Mutating a nanobody against a bacterial ASCH domain protein

A tryptophan, set between a lysine and an aspartate on a strand, is the most distinctive residue of this binding site. The target is a bacterial ASCH domain-containing protein, and the binder is a nanobody.

Target sequence: MQNYPEKTCSIDRLVTHTKLVEAALAGKKTQQRRNGVYGYPNEEFELEGVTFVITDLKQERLGDMTDVEAQAEGYPTLAMYKDLILRMHAGMKWDDDGVAWVHSFAIK

Starting nanobody: EVQLVESGGGLVQAGESLRLSCAASGSLSIYRKVGWYRQPPGKQREGVAAILKSGTLEYAESVKGRFAISKANAKNTVYLQMNSLRPEDTAVYYCKVGLTFVHYWGQGTQVTVSS

Predicted complex (target, then binder):
């Protein structure tokens, strides 16, 4: 039995941005990084009536991300993923030492 | 857009004290971590002290008992009280505020401790 910390938000808030929901429904987005845990393995959630299941949950250092992890987030490259986050936080810089909770998921 | 302005650095003798200030342009309460880092001459930047959103204080082992971090949310300011300064405390001191994915550094203030 994995010993995960308590959730910091509802699983229904894991993927909310319209373009990211579209990417998840298309099978392109398979992971969502958050600052805390939103759902545990085997939990289910719905995106536009389609049921998804959490398949894995782990922590990853942001400085270890590559294009592969960015593509799992629904972005073509790591540079594009970082650029979107930086645009949302004007004047701030990417934090390679940040540690995020990675929620992997698939259509049930 | 966040702005951080450090002040309070200078030249002091070993054993003396300095108080650094970092004034933020906006509320400090939104950040997951606020703190002080330093870069000694010819070395990599290292953590000195931090306040987590939970209120937990973190200190580098080399400064415990001598330095104290605090913040005044009403003034959007974080402080570093540095007592019993030593020559090895010589460095550029940086204020940092951070969220999980992103952070911001101040411009730095020089602290020089002579023997």
């Amino acid at each position: 039995m994995q010993n995960y910390p308590e959730k910091t938000c509802s699983i229904d808030r894991l993927v909310t941005h319209t373009k990211l929901v579209e990417a998840a429904l298309a099978g392109k987005k398979t992971q969502q990084r958050r600052n805390g845990v939103y759902g545990y393995p085997n939990e289910e959630f719905e995106l536009e009536g389609v049921t998804f299941v959490i398949t894995d949950l782990k922590q990853e250092r942001l400085g270890d991300m590559t294009d592969v992890e960015a593509q799992a987030e629904g972005y073509p490259t790591l540079a594009m993923y970082k650029d979107l986050i930086l645009r949302m936080h004007a004047g701030m810089k990417w934090d390679d030492d940040g540690v995020a909770w990675v929620h992997s998921f698939a259509i049930k | 857009e966040v702005q951080l302005v450090e002040s309070g650095g200078g030249l002091v003798q070993a054993g003396e004290s300095l108080r650094l200030s970092c004034a933020a342009s906006g509320s400090l309460s939104i950040y997951r971590k606020v703190g002080w880092y330093r870069q000694p001459p010819g070395k990599q930047r290292e953590g000195v002290a931090a306040i987590l959103k939970s209120g937990t204080l973190e200190y580098a082992e080399s400064v415990k008992g001598r330095f104290a971090i605090s913040k005044a949310n009403a003034k959007n300011t974080v402080y570093l009280q540095m007592n019993s300064l030593r020559p090895e405390d010589t460095a550029v001191y940086y204020c940092k505020v951070g969220l999980t994915f992103v952070h911001y550094w101040g411009q730095g203030t020089q602290v020089t401790v002579s023997s």

Residues are numbered sequentially along each chain, not by an antibody scheme. All structures here are predicted, and every change in binding is a computer model's judgment of them, not a measurement.

At the start, most contacts come from the nanobody's CDR3 loop. Its F101 lies against the tryptophan, target W94, and against target R33, L62 and I85, while its F101 and H103 form backbone hydrogen bonds with target D95 and K93, respectively. Each mutant is compared with the parent sequence, the best design so far, which is replaced only where stated. All mutations are in the nanobody.

1. G to A at position 98, with H to V at position 103, is predicted to strengthen binding. V103 gives up the histidine's side-chain hydrogen bond to target D95 but keeps the backbone bond to target K93 and still rests against both. Residue 98 shifts its faint contact from target M92 to D95. Valine's preference for extended backbone may help, although neither mutation can be credited alone. This mutant becomes the parent sequence.

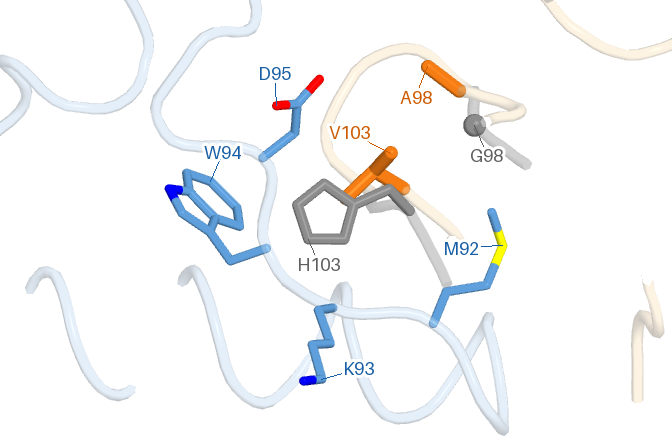
H to V at 103 and G to A at 98 near target M92, K93, W94 and D95, with old side chains gray, new ones orange and target residues blue. These views use one predicted model apiece and draw its polar contacts as dashes; the text goes by what most predictions agree on, which may be fewer bonds.

2. F to L at position 101, V to S at 102 and Y to N at 104 are together predicted to weaken binding greatly. The model finds no reliable placement for the mutant. In the parent, these residues cover target W94, H89, M92 and their neighbors, so smaller or more polar replacements plausibly remove too much nonpolar surface.

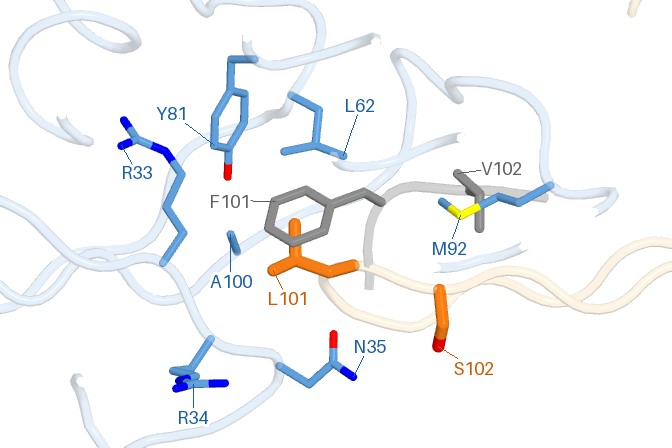
F to L at 101 and V to S at 102, with target R33, L62, Y81 and M92.

3. The mutant with L to D at position 99, V to I at 103 and Y to H at 104 is far inferior by the score. Its position on the target is uncertain. The parent's L99 and Y104 both touch target M92, and a charged aspartate seems a poor partner for methionine, but any of the three mutations could be responsible.

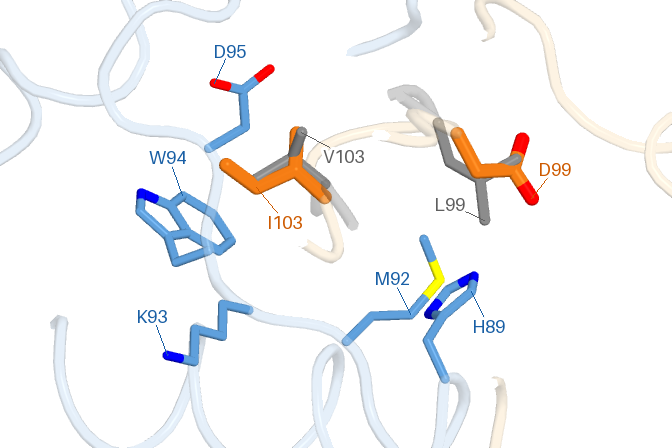
V to I at 103 and L to D at 99, with target H89, M92, K93 and D95.

4. R to L at position 32, V to P at 102 and V to A at 103 are expected to hurt badly. No trustworthy complex emerges. The parent's R32 only grazes target N35, whereas its V102 meets target H89, M92 and K93. Proline restricts the backbone and might distort the hydrogen-bonded stretch around it.

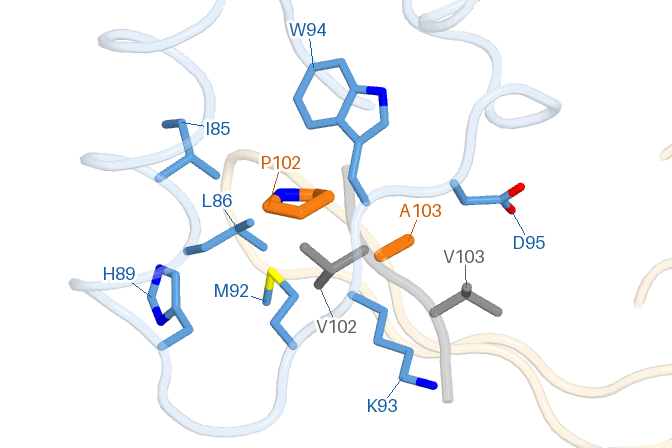
V to P at 102 and V to A at 103, with target H89, M92, K93 and D95.

5. V to A at position 103, on its own, is predicted to be helpful. Alanine no longer packs against target K93 but retains the backbone bond to it and the contact with target D95. Nanobody K96 now forms salt bridges with target D95 and D97, suggesting that a smaller side chain lets the loop settle closer to these acids. The previous failure therefore probably involves its other mutations. This mutant is the new parent sequence.

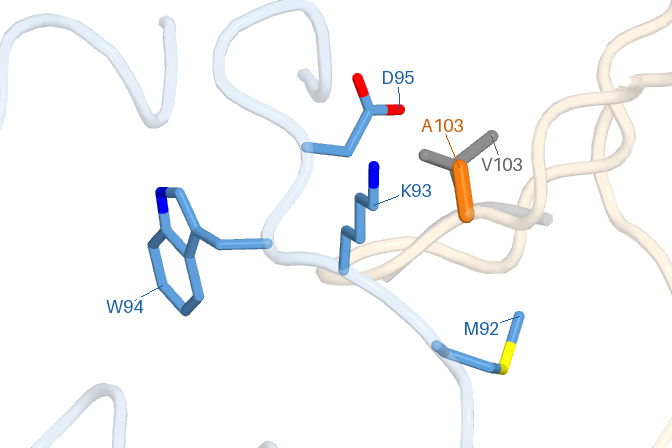
V to A at 103, with target M92, K93, W94 and D95.

6. With V to I at position 97, L to F at 99 and V to L at 102, the nanobody is predicted to bind more weakly. Its I97 still only brushes target M92, while F99 adds target H89 and L102 reaches target I85, L86 and W94. However, nanobody K96 loses its bridge to target D97, and nanobody T100 trades its packing for a hydrogen bond to target N35. The added bulk may shift the loop at a net cost.

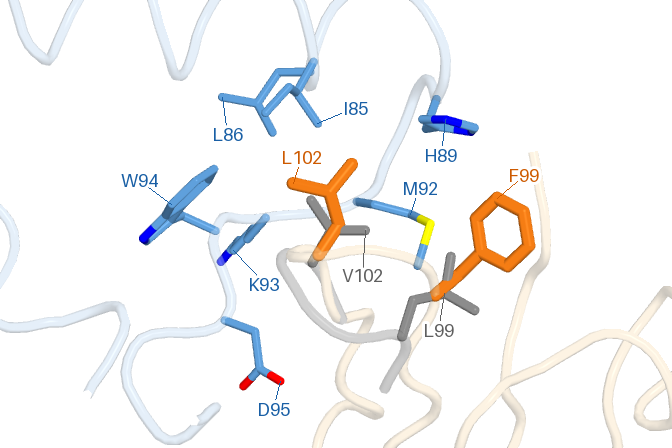
V to L at 102 and L to F at 99, with target I85, L86, H89, M92 and W94.

7. K to Y at position 96, V to Y at 102 and Y to F at 104 are predicted to be very harmful. The model cannot place this mutant with confidence. Tyrosine cannot reproduce the lysine's salt bridges to target D95 and D97, and a ring at 102 may crowd target H89 and M92.

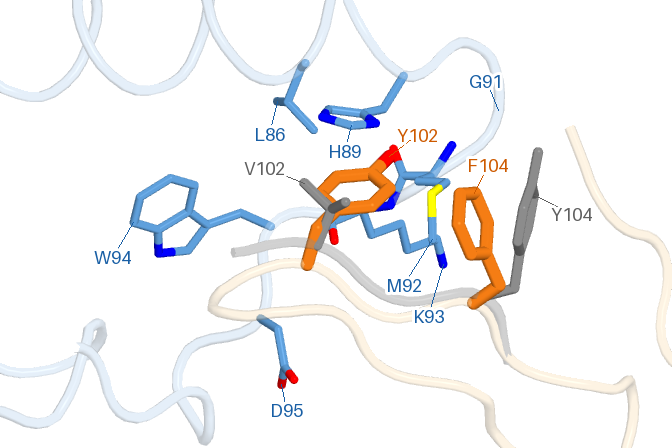
V to Y at 102 and Y to F at 104, overlaid on the parent's pose, with target H89, G91 and M92.

8. T to S at position 100, with F to I at 101, is predicted to weaken binding sharply. The binding mode becomes uncertain. In the parent, the threonine touches target N35 and A100, and the phenylalanine sits among target R33, L62, I85, W94 and A100. Both replacements are smaller and may leave gaps.

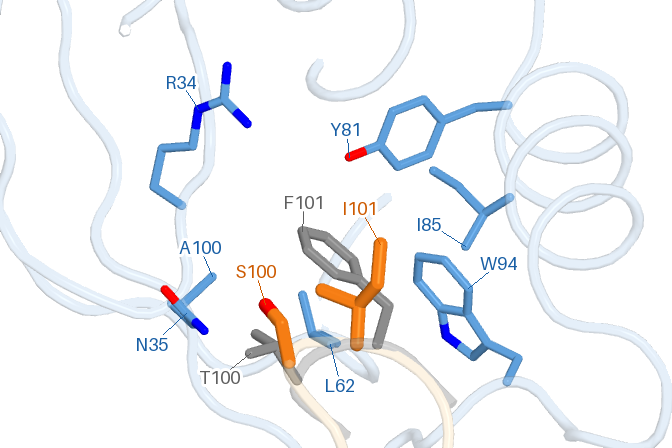
F to I at 101 and T to S at 100, with target N35, L62, I85 and W94.

9. Y to R at position 31 and F to S at 101 give a mutant that is much inferior by the score. It has no dependable pose. Since the parent's Y31 hardly reaches target M92, the likelier cause is the small, polar serine, which would leave the largely hydrophobic pocket beside target W94 unfilled.

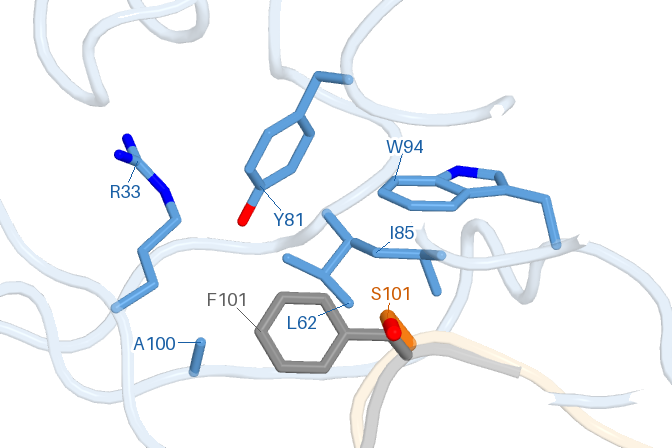
F to S at 101, with target R33, L62, Y81, I85 and W94.

10. A to H at position 103 is expected to hurt severely. The model loses confidence in the complex, where alanine had a backbone bond to target K93 and rested on target D95. Yet the starting design accommodates histidine here and differs only in having glycine at 98. The two positions may be coupled, but the contacts do not explain how.

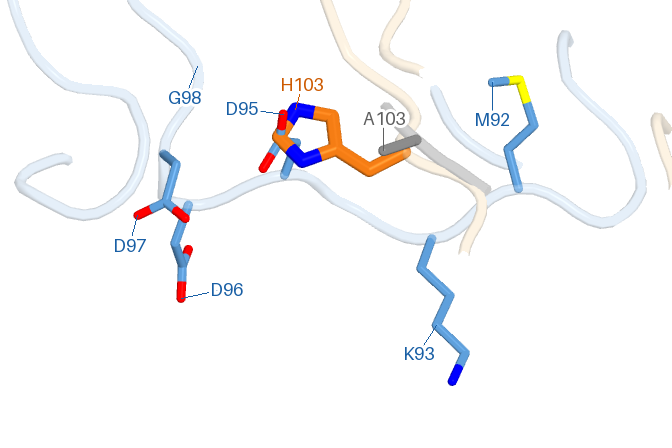
A to H at 103, overlaid on the parent's pose, with target K93, D95 and D97.

11. S to A at position 29 is predicted to be harmless, with about the same result as the parent sequence. Neither side chain at this CDR1 position makes a lasting contact with the target, so the hydroxyl appears dispensable. The parent is retained.

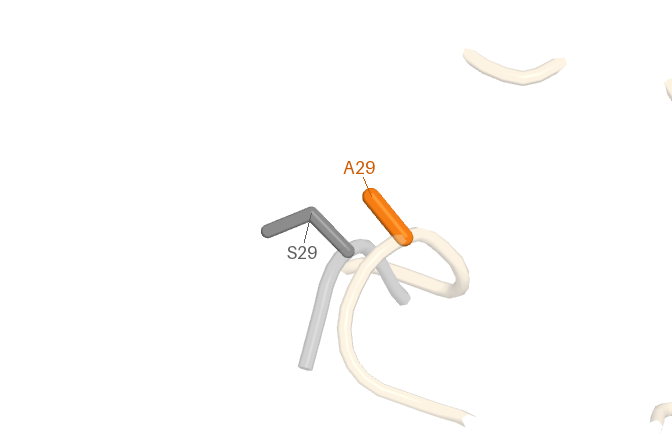
S to A at 29, with no target residue close enough to be drawn.

12. F to I at position 101, alone, is predicted to weaken binding drastically. No convincing pose remains, so this mutation is enough to account for the failure of mutant 8. Hydrophobicity alone evidently falls short: branched isoleucine probably cannot match the reach and flat face of the ring among target R33, L62, I85 and W94.

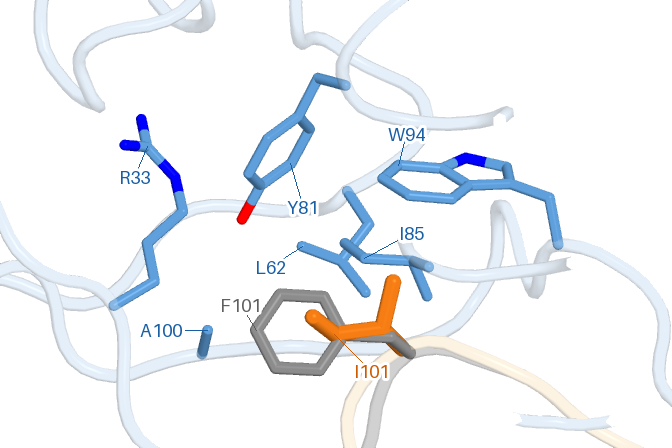
F to I at 101, with target R33, L62, Y81, I85 and W94.

13. The mutant with K to R at position 96 and A to V at 103 is predicted to bind far more weakly. Arginine keeps the salt bridge to target D95 but loses the one to target D97, while valine again packs on target K93. Valine is already known to score below alanine here, so the loss cannot be assigned to arginine alone.

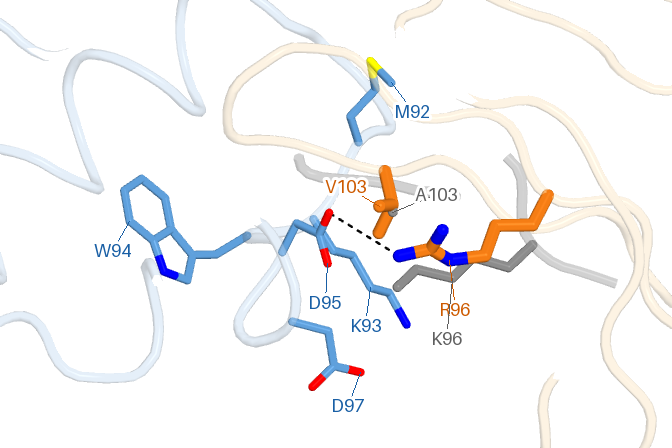
A to V at 103 and K to R at 96, with target K93, D95 and D97.

14. K to R at position 96, A to N at 98 and Y to L at 104 are together predicted to be harmful. Again arginine bridges only to target D95, suggesting that lysine better fits the pair of acids. Nanobody N98 merely skims target M92 and D95, and L104 largely loses the tyrosine's packing on target G91 and M92.

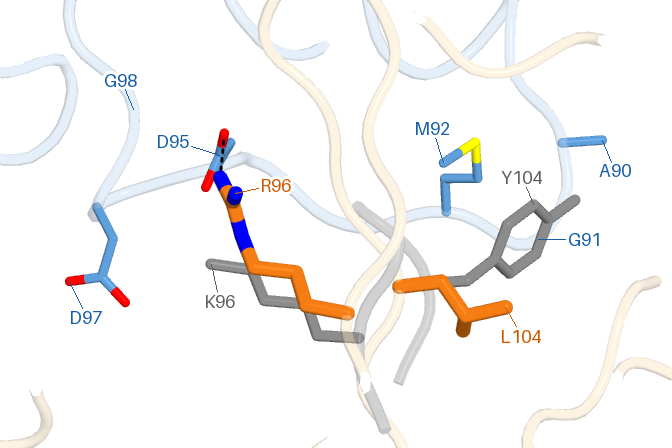
K to R at 96 and Y to L at 104, with target G91, M92, D95 and D97.

15. I to S at position 30, A to G at 98 and L to R at 99 are expected to hurt greatly. Residue 30 stays clear of the target, and residue 98 remains in marginal contact with target D95. Arginine at 99 abandons the leucine's packing on target M92 without forming a salt bridge, which may be the main cost.

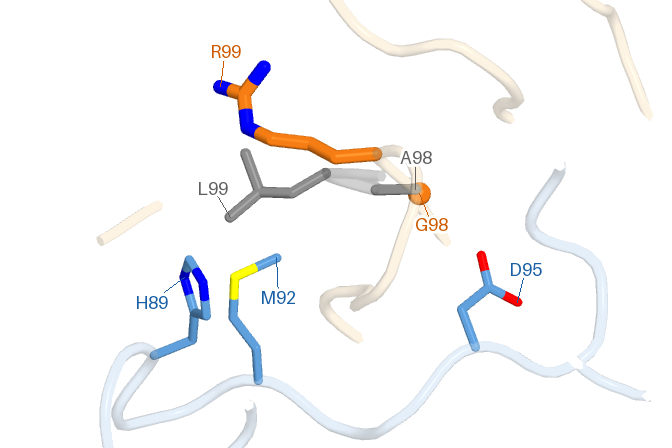
L to R at 99 and A to G at 98, with target H89, M92 and D95.

16. The mutant with L to I at position 28, L to D at 52 and A to S at 98 is superior by the score. Residues 28 and 52 make no steady target contact before or after. Serine at 98 turns a faint touch on target D95 into a hydrogen bond, a natural role for a small hydroxyl beside a carboxylate. This is the likeliest source of the gain, though it is not tested alone. All three mutations enter the parent sequence.

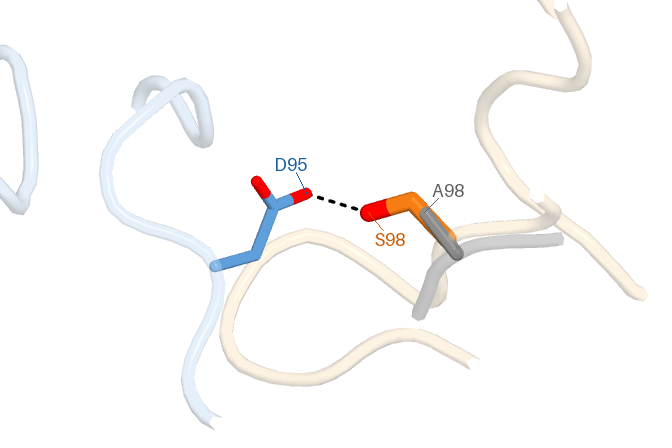
A to S at 98, with target D95.

17. I to V at position 30, S to D at 54 and S to A at 98 are predicted to weaken binding. Residues 30 and 54 lie off the interface, while alanine removes the hydrogen bond to target D95. Nanobody F101 also loses contact with target R34. The result supports a role for the serine at 98 without isolating it.

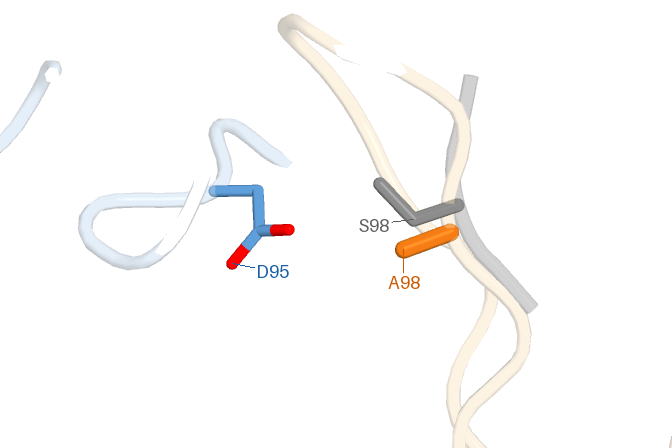
S to A at 98, with target D95.

18. R to N at position 32, with F to M at 101, is far inferior by the score. Asparagine still hydrogen-bonds to target N35. Methionine occupies the pocket and reaches target Y81, but loses target R34 and A100. Nanobody Y37 and K96 let go of target D97, and nanobody S98 of target D95. A flexible chain may hold the loop less firmly than a ring, although the asparagine could also contribute.

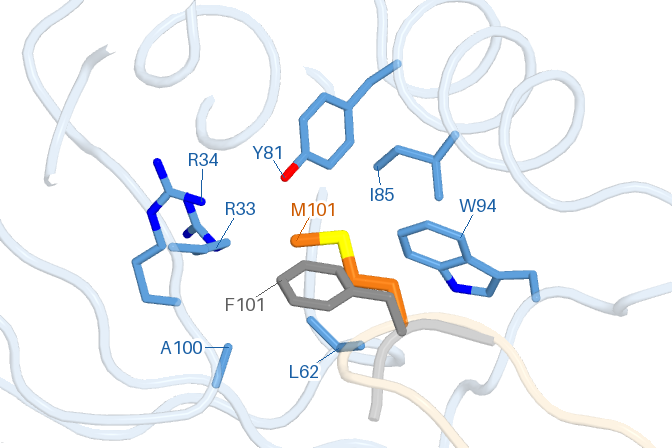
F to M at 101, with target R33, R34, L62, Y81, I85 and W94.

19. T to Y at position 100 is predicted to be strongly harmful. Threonine lies against target N35 and G98, whereas tyrosine packs on target H89 instead. Nanobody R32 loses its hydrogen bond to the backbone of target N35, and nanobody Y37 and K96 lose their bonds to target D97. The ring seems too large for the threonine's place.

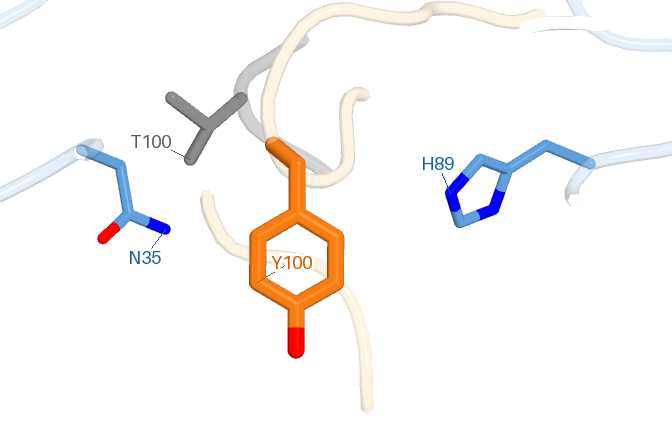
T to Y at 100, with the parent overlaid on the new pose, and target N35 and H89.

The best design is mutant 16, which carries I28, D52, S98 and A103. It has a confidently modelled interface and is predicted to bind much more tightly than the starting nanobody.

Final nanobody: EVQLVESGGGLVQAGESLRLSCAASGSISIYRKVGWYRQPPGKQREGVAAIDKSGTLEYAESVKGRFAISKANAKNTVYLQMNSLRPEDTAVYYCKVSLTFVAYWGQGTQVTVSS

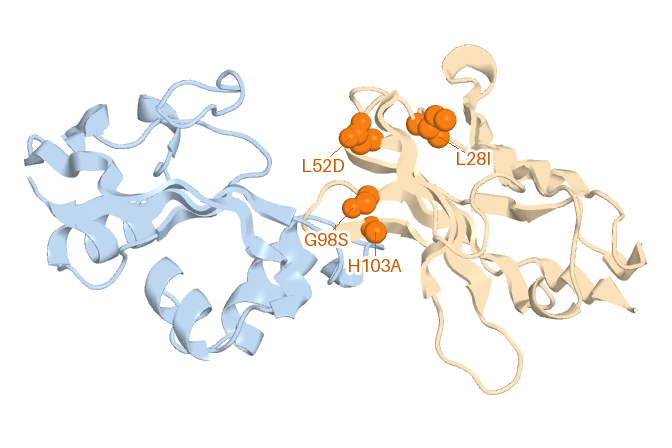
The whole final complex, with the target pale blue, the nanobody pale orange and side chains that differ from the start as orange spheres.

For this target, the predictions favor a CDR3 that pairs its backbone with target K93 and D95 and places phenylalanine at 101 in the pocket formed by target R33, R34, L62, I85, W94 and A100. Around target H89, G91 and M92, they favor the nonpolar surfaces of nanobody L99, V102 and Y104. The acidic target residues D95 and D97 are best met by lysine at 96, supported by serine at 98 and the framework's Y37. Compact residues suit the remaining loop positions: alanine at 103, and threonine at 100, which joins nanobody R32 at target N35.

The clearest things to avoid, each tested alone, are isoleucine at 101, tyrosine at 100 and a side chain larger than alanine at 103. Other replacements at 101, charge at 99, substitutions at 102 and arginine at 96 also fare poorly in the predictions, though only in combination with other mutations.